What does it take to hold on to a surface that is greasy in one place and polar and acidic in the next? That is the problem posed by this target, a halobacterial output domain-containing protein from Haloferacales. One of its helices offers the small and oily side chains A62, L63 and I66, with the acids D59 and D61 close by. Next to it runs a strand, A74 to G79, whose backbone can pair with a strand from a partner. Between them lies a loop, N69 to D73, rich in glycine and carrying the acids D71 and D73. A binder has to satisfy all three at once.

Target sequence: MTNSKVRDGRVAAQIQRTHVGGYQTSCGTEKPSTAVVLAVAKIIGTDPLALPQLAGTIDPDALDSIITNGDGDAQVTFGYASCDITVTNDKEIRIITNSE

The binder is a small protein of 75 residues. Its third strand lies along the target's strand, its second helix lies against the target's helix, and the loop between them faces the target's loop.

Starting binder sequence: DSIIDDIVKLIKKEIKKKGKYLEGDYYPEKGFIRVIELDKGGKPVLEIRLNLLSFSEKDLEKIKKAIEEFLKKNN

Everything here, the structures as well as the verdicts on binding, comes from computation; nothing has been measured. In each trial, two substitutions are made together in the running best, and the pair is kept only if the prediction improves. Try to answer each question before reading on.

Trial 1. Is the E47T plus I63W variant worth synthesizing if the goal is tighter binding?

Result: No, it is predicted to bind worse, and the starting design remains the running best. On strand 3, T47 keeps the backbone hydrogen bond that E47 makes with the target's T77. On helix 2, I63 packs against the target's I66, and W63 reaches further, to N69 and A74 as well, with a side-chain hydrogen bond to the backbone of N69. Yet the binder's F70 loses the target's L63, and K73 loses its hydrogen bond to the backbone of A55. Perhaps the bulk of tryptophan disturbs its neighbors; more contact is not automatically better contact.

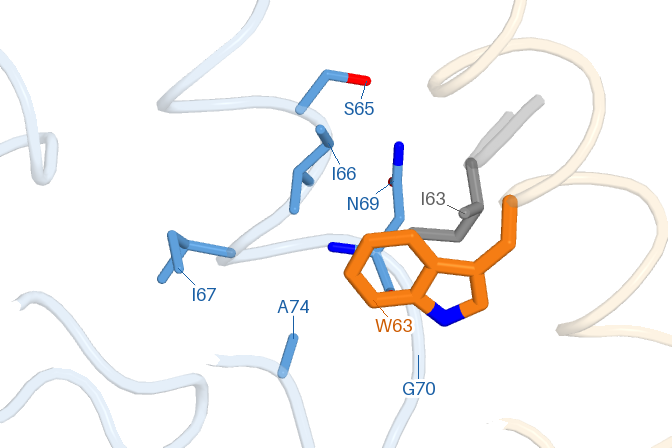
I63W, with the old side chain in gray, the new one in orange and target residues, including I66, N69 and A74, in blue. Here and below, any dashes link polar atoms that lie close in one sampled model; the text goes by what most predictions agree on, which may be fewer bonds.

Trial 2. Is the pair F55L and D59M likely to be harmful to binding?

Result: No, it is likely neutral, with predicted binding about the same, so neither substitution is carried forward. F55 sits in the binder's loop against the target's G72; L55 shifts to G70 and D71. At the start of helix 2, D59 and its replacement M59 both pack on the target's N69. The binder's I63 gains N69, while N51 loses its backbone hydrogen bond with D73. The gains and losses may roughly cancel. An oily side chain of either shape seems acceptable at position 55, at least in this pairing.

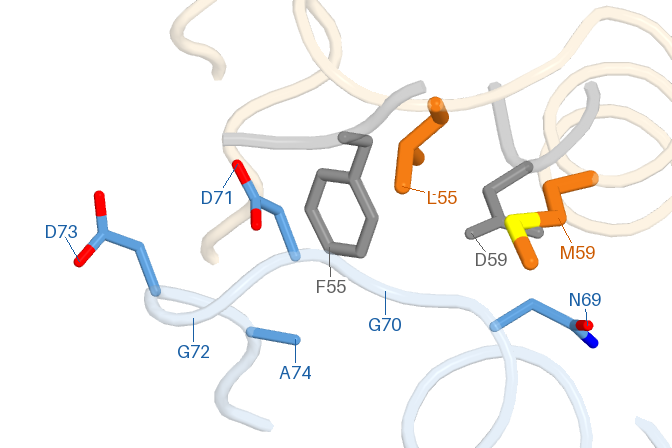
F55L and D59M beside the target's loop, including N69, G70, D71 and G72.

Trial 3. Do I48A and L50F, made together, hurt the binder's binding?

Result: Yes, the prediction is far worse, and the running best stands. Both residues are on strand 3. Before the change, L50 packs on the target's A74, and I48 lightly brushes I66 and Q75. Afterward the model cannot settle on how the variant docks, so there are no new contacts to trust. One inference is size: alanine fills less space than isoleucine, and phenylalanine more than leucine, so both fits are altered. Which of the two does the damage can't be told from this pair.

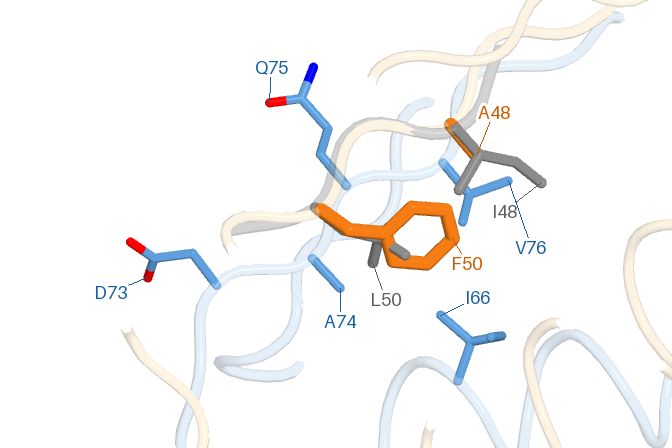
I48A and L50F on the binder's third strand, near the target's I66, A74 and Q75.

Trial 4. Quick sanity check on E47R with F70L: gain, loss, or wash?

Result: Wash; predicted binding is about the same, and the running best is unchanged. R47 keeps the backbone pairing with the target's T77, as a residue can when its side chain is not what makes the bond. Position 70, on helix 2, is the greasy center of the interface: F70 packs on the target's I58, A62, L63, I66 and V76. L70 keeps I58, A62 and I66 but gives up L63 and V76. Leucine is still oily, which may be why the smaller footprint costs so little here.

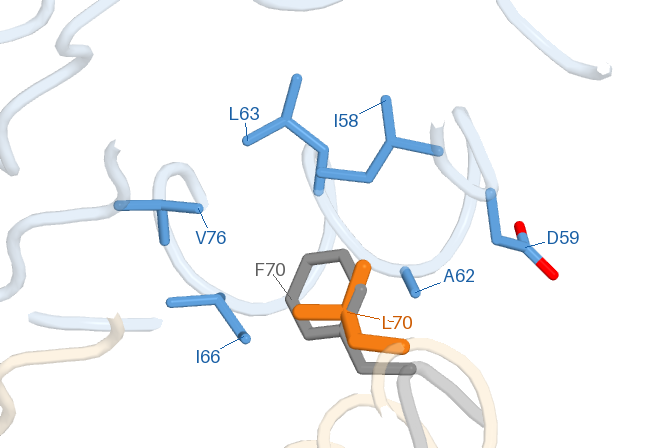
F70L against the target's I58, A62, L63, I66 and V76.

Trial 5. Is the variant with R49T and D59N worth making if tighter binding is the aim?

Result: Probably not; predicted binding looks unchanged, and the running best stays. On strand 3, T49 keeps the backbone hydrogen bond with the target's Q75 but loses the packing that R49 has on that residue. On helix 2, N59 still packs on N69 and adds side-chain hydrogen bonds to the backbone of N69 and to D71. The binder's S56 also gains a backbone hydrogen bond to D71. An uncharged asparagine may sit more easily near an acid than aspartate does, but the new bonds bring no predicted net gain.

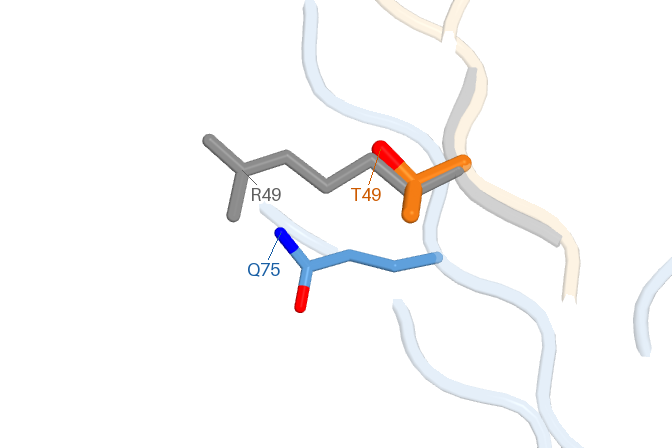
R49T on the binder's third strand, beside the target's Q75.

Trial 6. Is combining R49T with L50Q likely to be harmful?

Result: Yes, likely very harmful; the prediction is far worse, and the pair is dropped. R49 pairs with and packs on the target's Q75, and L50 packs on A74. The variant has no reliable docked arrangement, so its contacts can't be read. The previous trial helps, though: R49T was tolerated there beside D59N. That points suspicion at L50Q, which puts a polar side chain where an oily one was packing. It remains an inference, because L50Q is not tried alone.

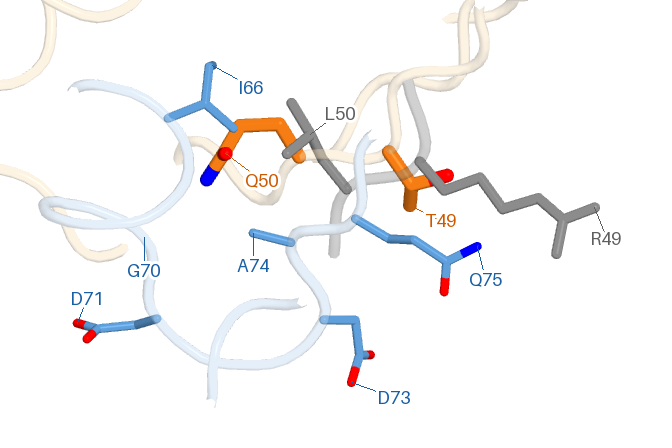
R49T and L50Q near the target's A74, Q75 and D73.

Trial 7. Does L38K with F70M hurt the binder's binding?

Result: No, it is predicted to help, and both substitutions are carried into the new running best. Position 38, on strand 2, has no steady contact with the target before or after. M70 packs on the same five target residues as F70 did: I58, A62, L63, I66 and V76. The contact list therefore doesn't explain the gain. Methionine is oily and flexible, so it may suit this patch well, but L38K came along too and the credit can't be divided.

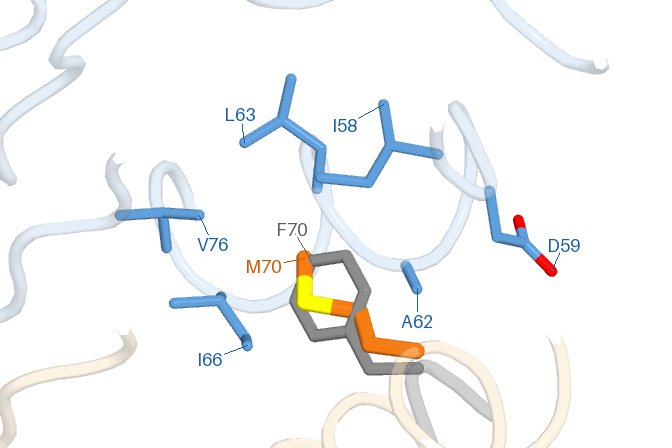
F70M over the target's I58, A62, L63, I66 and V76.

Trial 8. Quick sanity check on L46G plus M70Q: gain, loss, or wash?

Result: Loss, and a large one by prediction; the running best is kept. L46, on strand 3, only grazes the target's I58, V76, T77 and F78, while M70 packs firmly in the oily patch. With both replaced, the model finds no dependable docking. A plausible reason is lost oiliness: glycine has no side chain to offer, and glutamine brings a polar group to a greasy surface. The two effects are not separated.

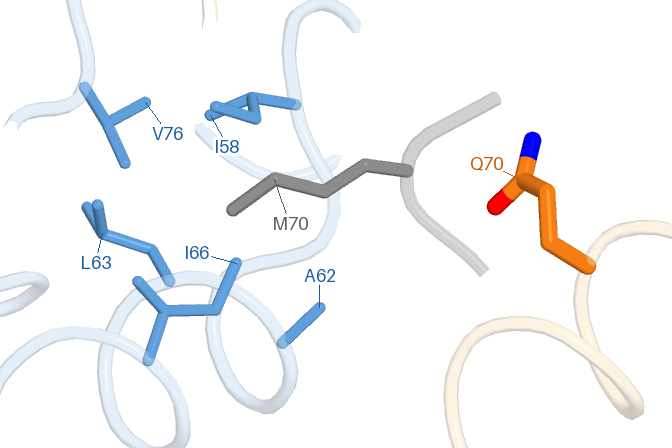
M70Q, the variant laid onto the earlier design's pose, near the target's I58, A62, L63, I66 and V76.

Trial 9. Would R49Q with A66E be worth synthesizing for tighter binding?

Result: No, it is predicted to bind far worse, and it goes no further. Q49 keeps the backbone hydrogen bond with the target's Q75 but loses the packing. On helix 2, A66 nestles against the target's A62 and I66; E66 touches both and S65 besides. Elsewhere, the binder's K62 loses N69. So E66 gains a contact while the prediction collapses. Perhaps a charged side chain is poorly placed against such oily neighbors, though R49Q shares the blame until tested apart.

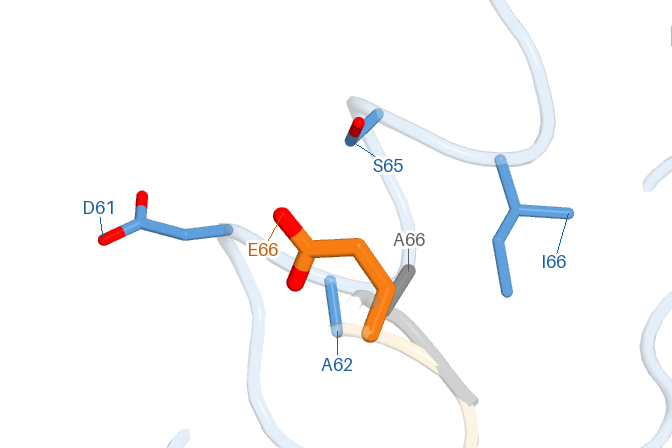
A66E against the target's helix, including A62, S65 and I66.

Trial 10. Is P44S together with K73E likely to harm binding?

Result: Yes, likely harmful; predicted binding is worse, and the running best stays put. P44 is in a loop with no steady target contact, and S44 has none either. K73, near the binder's end, makes a side-chain hydrogen bond to the backbone of the target's A55 and packs on G56; E73 does neither. The binder's F55 also loses D73, D59 its hydrogen bond to the backbone of G70, and K62 its packing on N69. Swapping a positive charge for a negative one may suit this acidic target poorly.

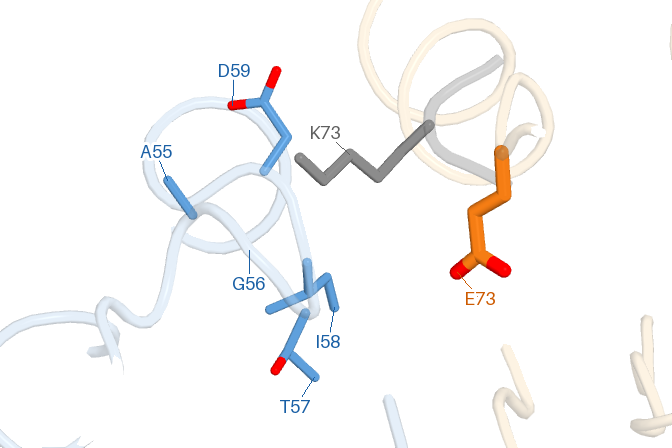
K73E near the target's A55, G56 and D59.

Trial 11. Does R49L with I67E hurt the binder's binding?

Result: Yes, it is predicted to hurt badly, and neither substitution is kept. R49 contributes backbone pairing and packing at the target's Q75; I67, on helix 2, merely skims I66. The variant's docking is too uncertain to list what replaces them. I67E puts a charge beside an oily target residue, which is a reasonable suspect. R49L is changed at the same time, however, so the pair gives no clean verdict on either.

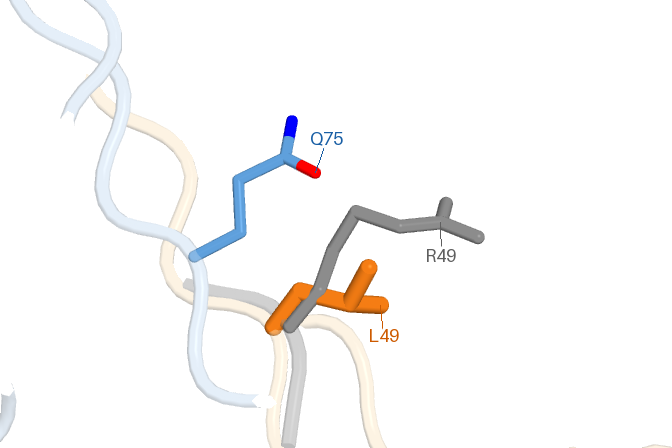
R49L beside the target's Q75.

Trial 12. Quick sanity check on I48T plus R49Q: gain, loss, or wash?

Result: Loss, again a large one in the prediction, so the running best holds. T48 skims the target's I66, Q75 and V76, slightly more than I48 did, and Q49 keeps the backbone bond to Q75 without the packing. The binder's D59 loses its hydrogen bond to the backbone of G70 and now sits near D71, acid facing acid. That repulsion may contribute, but these modest changes don't fully explain so large a drop. R49T lost the same packing without penalty in trial 5.

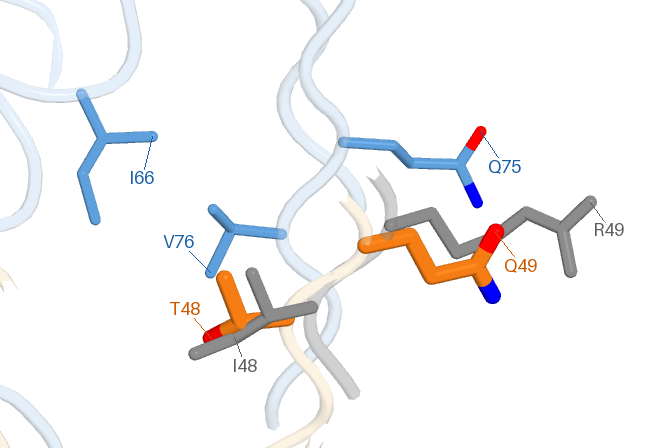
I48T and R49Q near the target's I66, Q75 and V76.

Trial 13. Is the E69D plus K73S variant worth making for tighter binding?

Result: Probably not; predicted binding is about the same, and the running best continues unchanged. On helix 2, both E69 and D69 hold a negative charge close to the target's D59, so that repulsion is simply preserved. S73 drops the hydrogen bond to the backbone of A55 and the packing on G56. Compare trial 10, where K73E lost those same contacts and fared worse. Serine carries no charge, which may be why its losses are forgiven, though the partner substitutions differ.

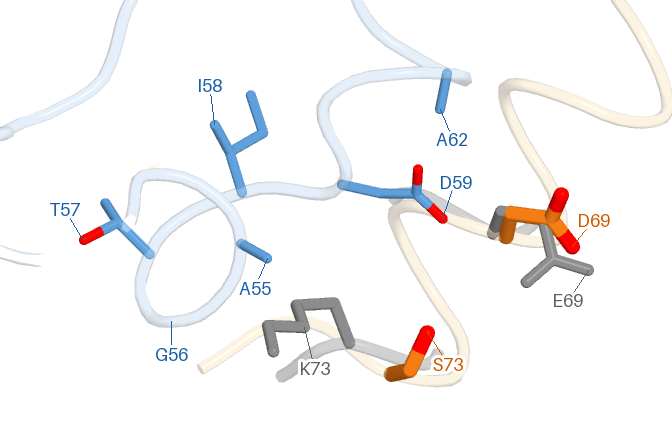
E69D and K73S near the target's D59, A62, A55 and G56.

Trial 14. Is L50W, paired with N74H, likely to be harmful?

Result: Yes, likely very harmful; the prediction is far worse, and the pair is not carried forward. W50 gives up the packing L50 had on the target's A74 and only skims D73. N74 and H74 alike just graze T57. The disturbance spreads: the binder's I63 loses I66 and M70 loses V76, while I48 picks up V76. The likeliest inference is that tryptophan is too large for the space leucine fills.

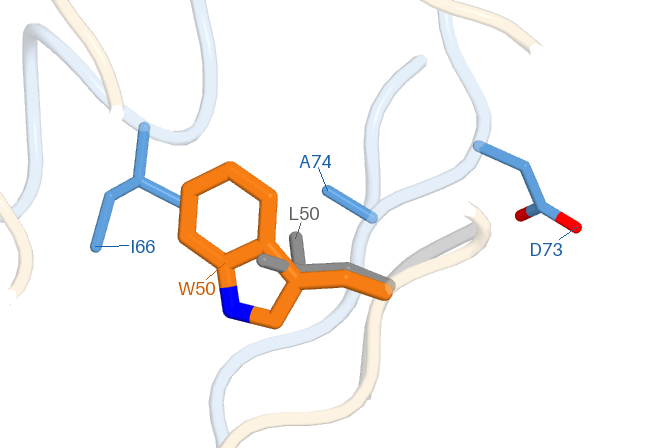
L50W near the target's I66, D73 and A74.

Trial 15. Does I63L with E69K hurt the binder's binding?

Result: No, it is predicted to help, and both substitutions join the running best. L63 packs on the target's I66 just as I63 did. K69 does something new: where E69 faced the target's D59 with like charge, lysine forms a salt bridge with it and packs on D59 and A62. Nearby contacts are reshuffled, with the binder's S54 gaining D73 and M70 losing I58. Turning repulsion into attraction is the natural inference for the gain, although I63L is not ruled out as a contributor.

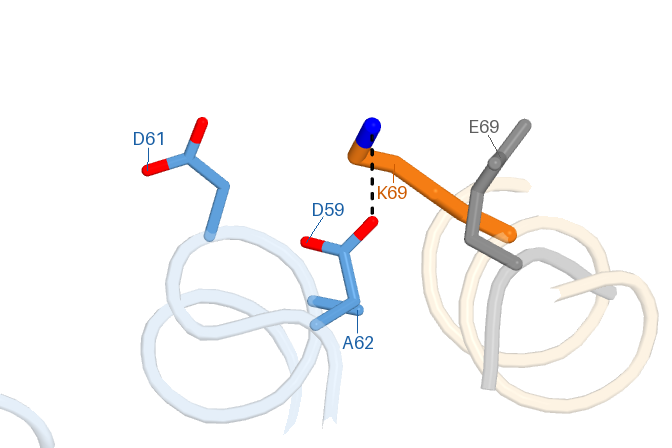
E69K facing the target's D59, with D61 and A62 nearby.

Trial 16. Quick sanity check on K62A plus M70R: gain, loss, or wash?

Result: Loss, predicted to be large, and the running best is untouched. K62 only grazes the target's N69, whereas M70 packs on A62 and L63. The variant gives no trustworthy docked pose. Charge offers a likely reason: arginine's is hard to accommodate on an oily patch, even on a target with acids nearby. K62A can't be cleared, but it had little contact to lose.

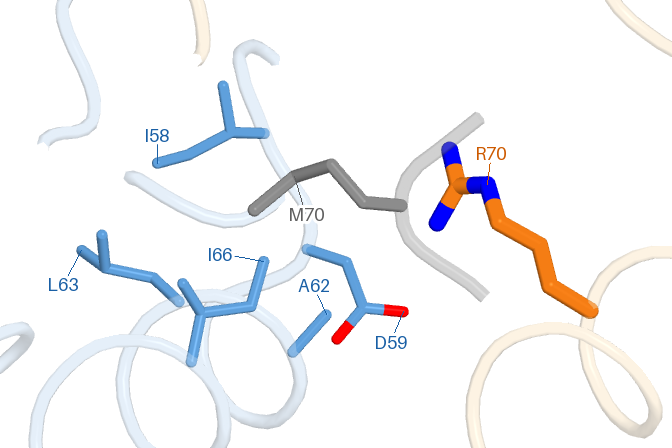
M70R, the variant laid onto the earlier design's pose, near the target's I58, A62, L63 and I66.

Trial 17. Would D1S with G24M be worth synthesizing for tighter binding?

Result: Yes, likely worth it; binding is predicted to improve, and both substitutions are carried forward. Here is the puzzle: position 1, in the leading loop, and position 24, on strand 1, have no steady contact with the target, before or after. The only listed change is that the binder's M70 regains its packing on I58. The contacts do not explain how these distant substitutions would bring that about, and the two can't be told apart.

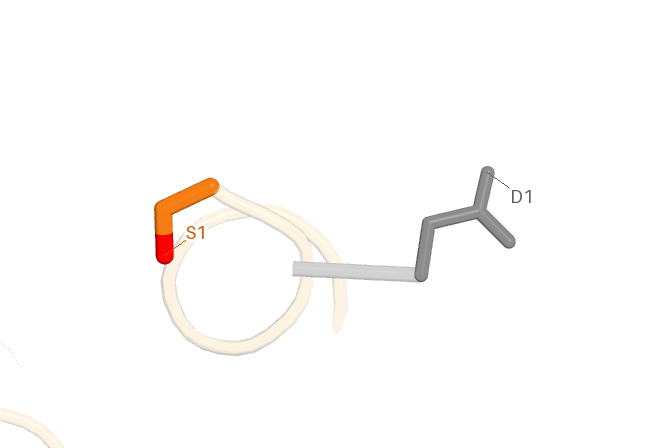
D1S, the old binder laid onto the new pose, with no target residue close enough to be drawn.

Trial 18. Is L50H with M70L likely to be harmful to binding?

Result: Yes, likely very harmful, with a far worse prediction, so the running best remains. H50 still packs on the target's A74, and L70 trades L63 for I66 while keeping I58 and A62. The visible losses lie at the loop: the binder's N51 loses both its backbone bond and its packing at D73, and S54 loses its hydrogen bond to the backbone of D73. Histidine is more polar than leucine, which may unsettle this stretch. Leucine at position 70 was tolerated in trial 4, but in a different background.

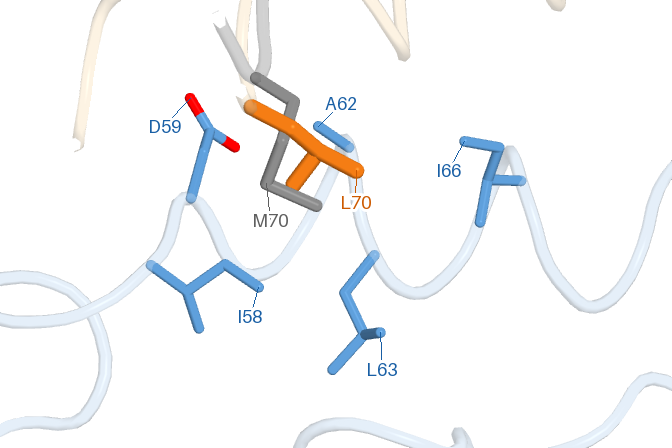
M70L near the target's I58, A62, L63 and I66.

Trial 19. Does L46D with M70L hurt the binder's binding?

Result: Yes, it is predicted to hurt severely, and the running best is not replaced. L46 only brushes the target's V76, T77 and F78, yet the variant loses any dependable docking. Aspartate puts a negative charge where an oily side chain was, a plausible cause. M70L is present too, so its share stays open.

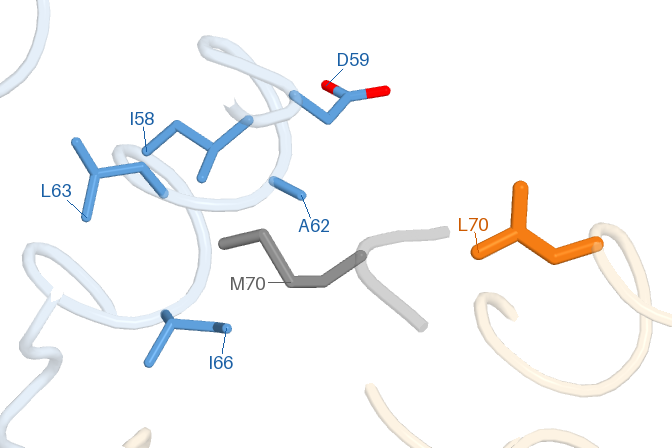
M70L, the variant laid onto the earlier design's pose, near the target's I58, A62, L63 and I66.

The overall best is therefore the design from trial 17, carrying L38K, F70M, I63L, E69K, D1S and G24M. It is predicted to bind far better than the starting design.

Final binder sequence: SSIIDDIVKLIKKEIKKKGKYLEMDYYPEKGFIRVIEKDKGGKPVLEIRLNLLSFSEKDLEKLKKAIEKMLKKNN

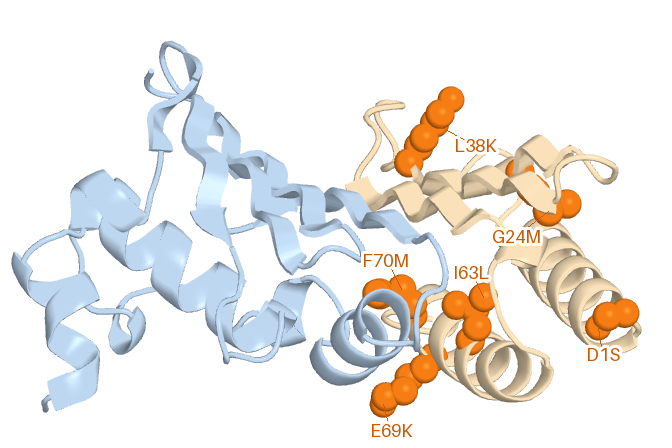
The whole final complex, with the target in pale blue, the binder in pale orange and the side chains that differ from the start as orange spheres.

So what does this target want from a binder? The predictions favor an oily side chain at position 70, against the target's I58, A62 and L63. Methionine is in the best design and leucine once matched phenylalanine, while the pairs containing glutamine or arginine failed. They favor leucine at position 50, packed on A74: every pair that replaced it, with phenylalanine, glutamine, tryptophan or histidine, did far worse. Leucine at 46 and isoleucine at 48 also look worth keeping, despite their light contacts, though each was changed only alongside something else.

On helix 2, they favor lysine at position 69, opposite the target's D59, a modest oily residue at 63, and small alanine at 66. Strand 3 should keep its backbone pairing with Q75, T77 and D73; position 47 tolerates varied side chains, and position 49 accepted threonine once, while its glutamine and leucine pairs fared badly. At 73, lysine or serine looks safer than glutamate. What to avoid, then, is polar or charged groups on the oily patch, added negative charge near the target's acids, and oversized side chains in snug places. And the gain at positions 1 and 24 is a reminder that contacts do not tell the whole story.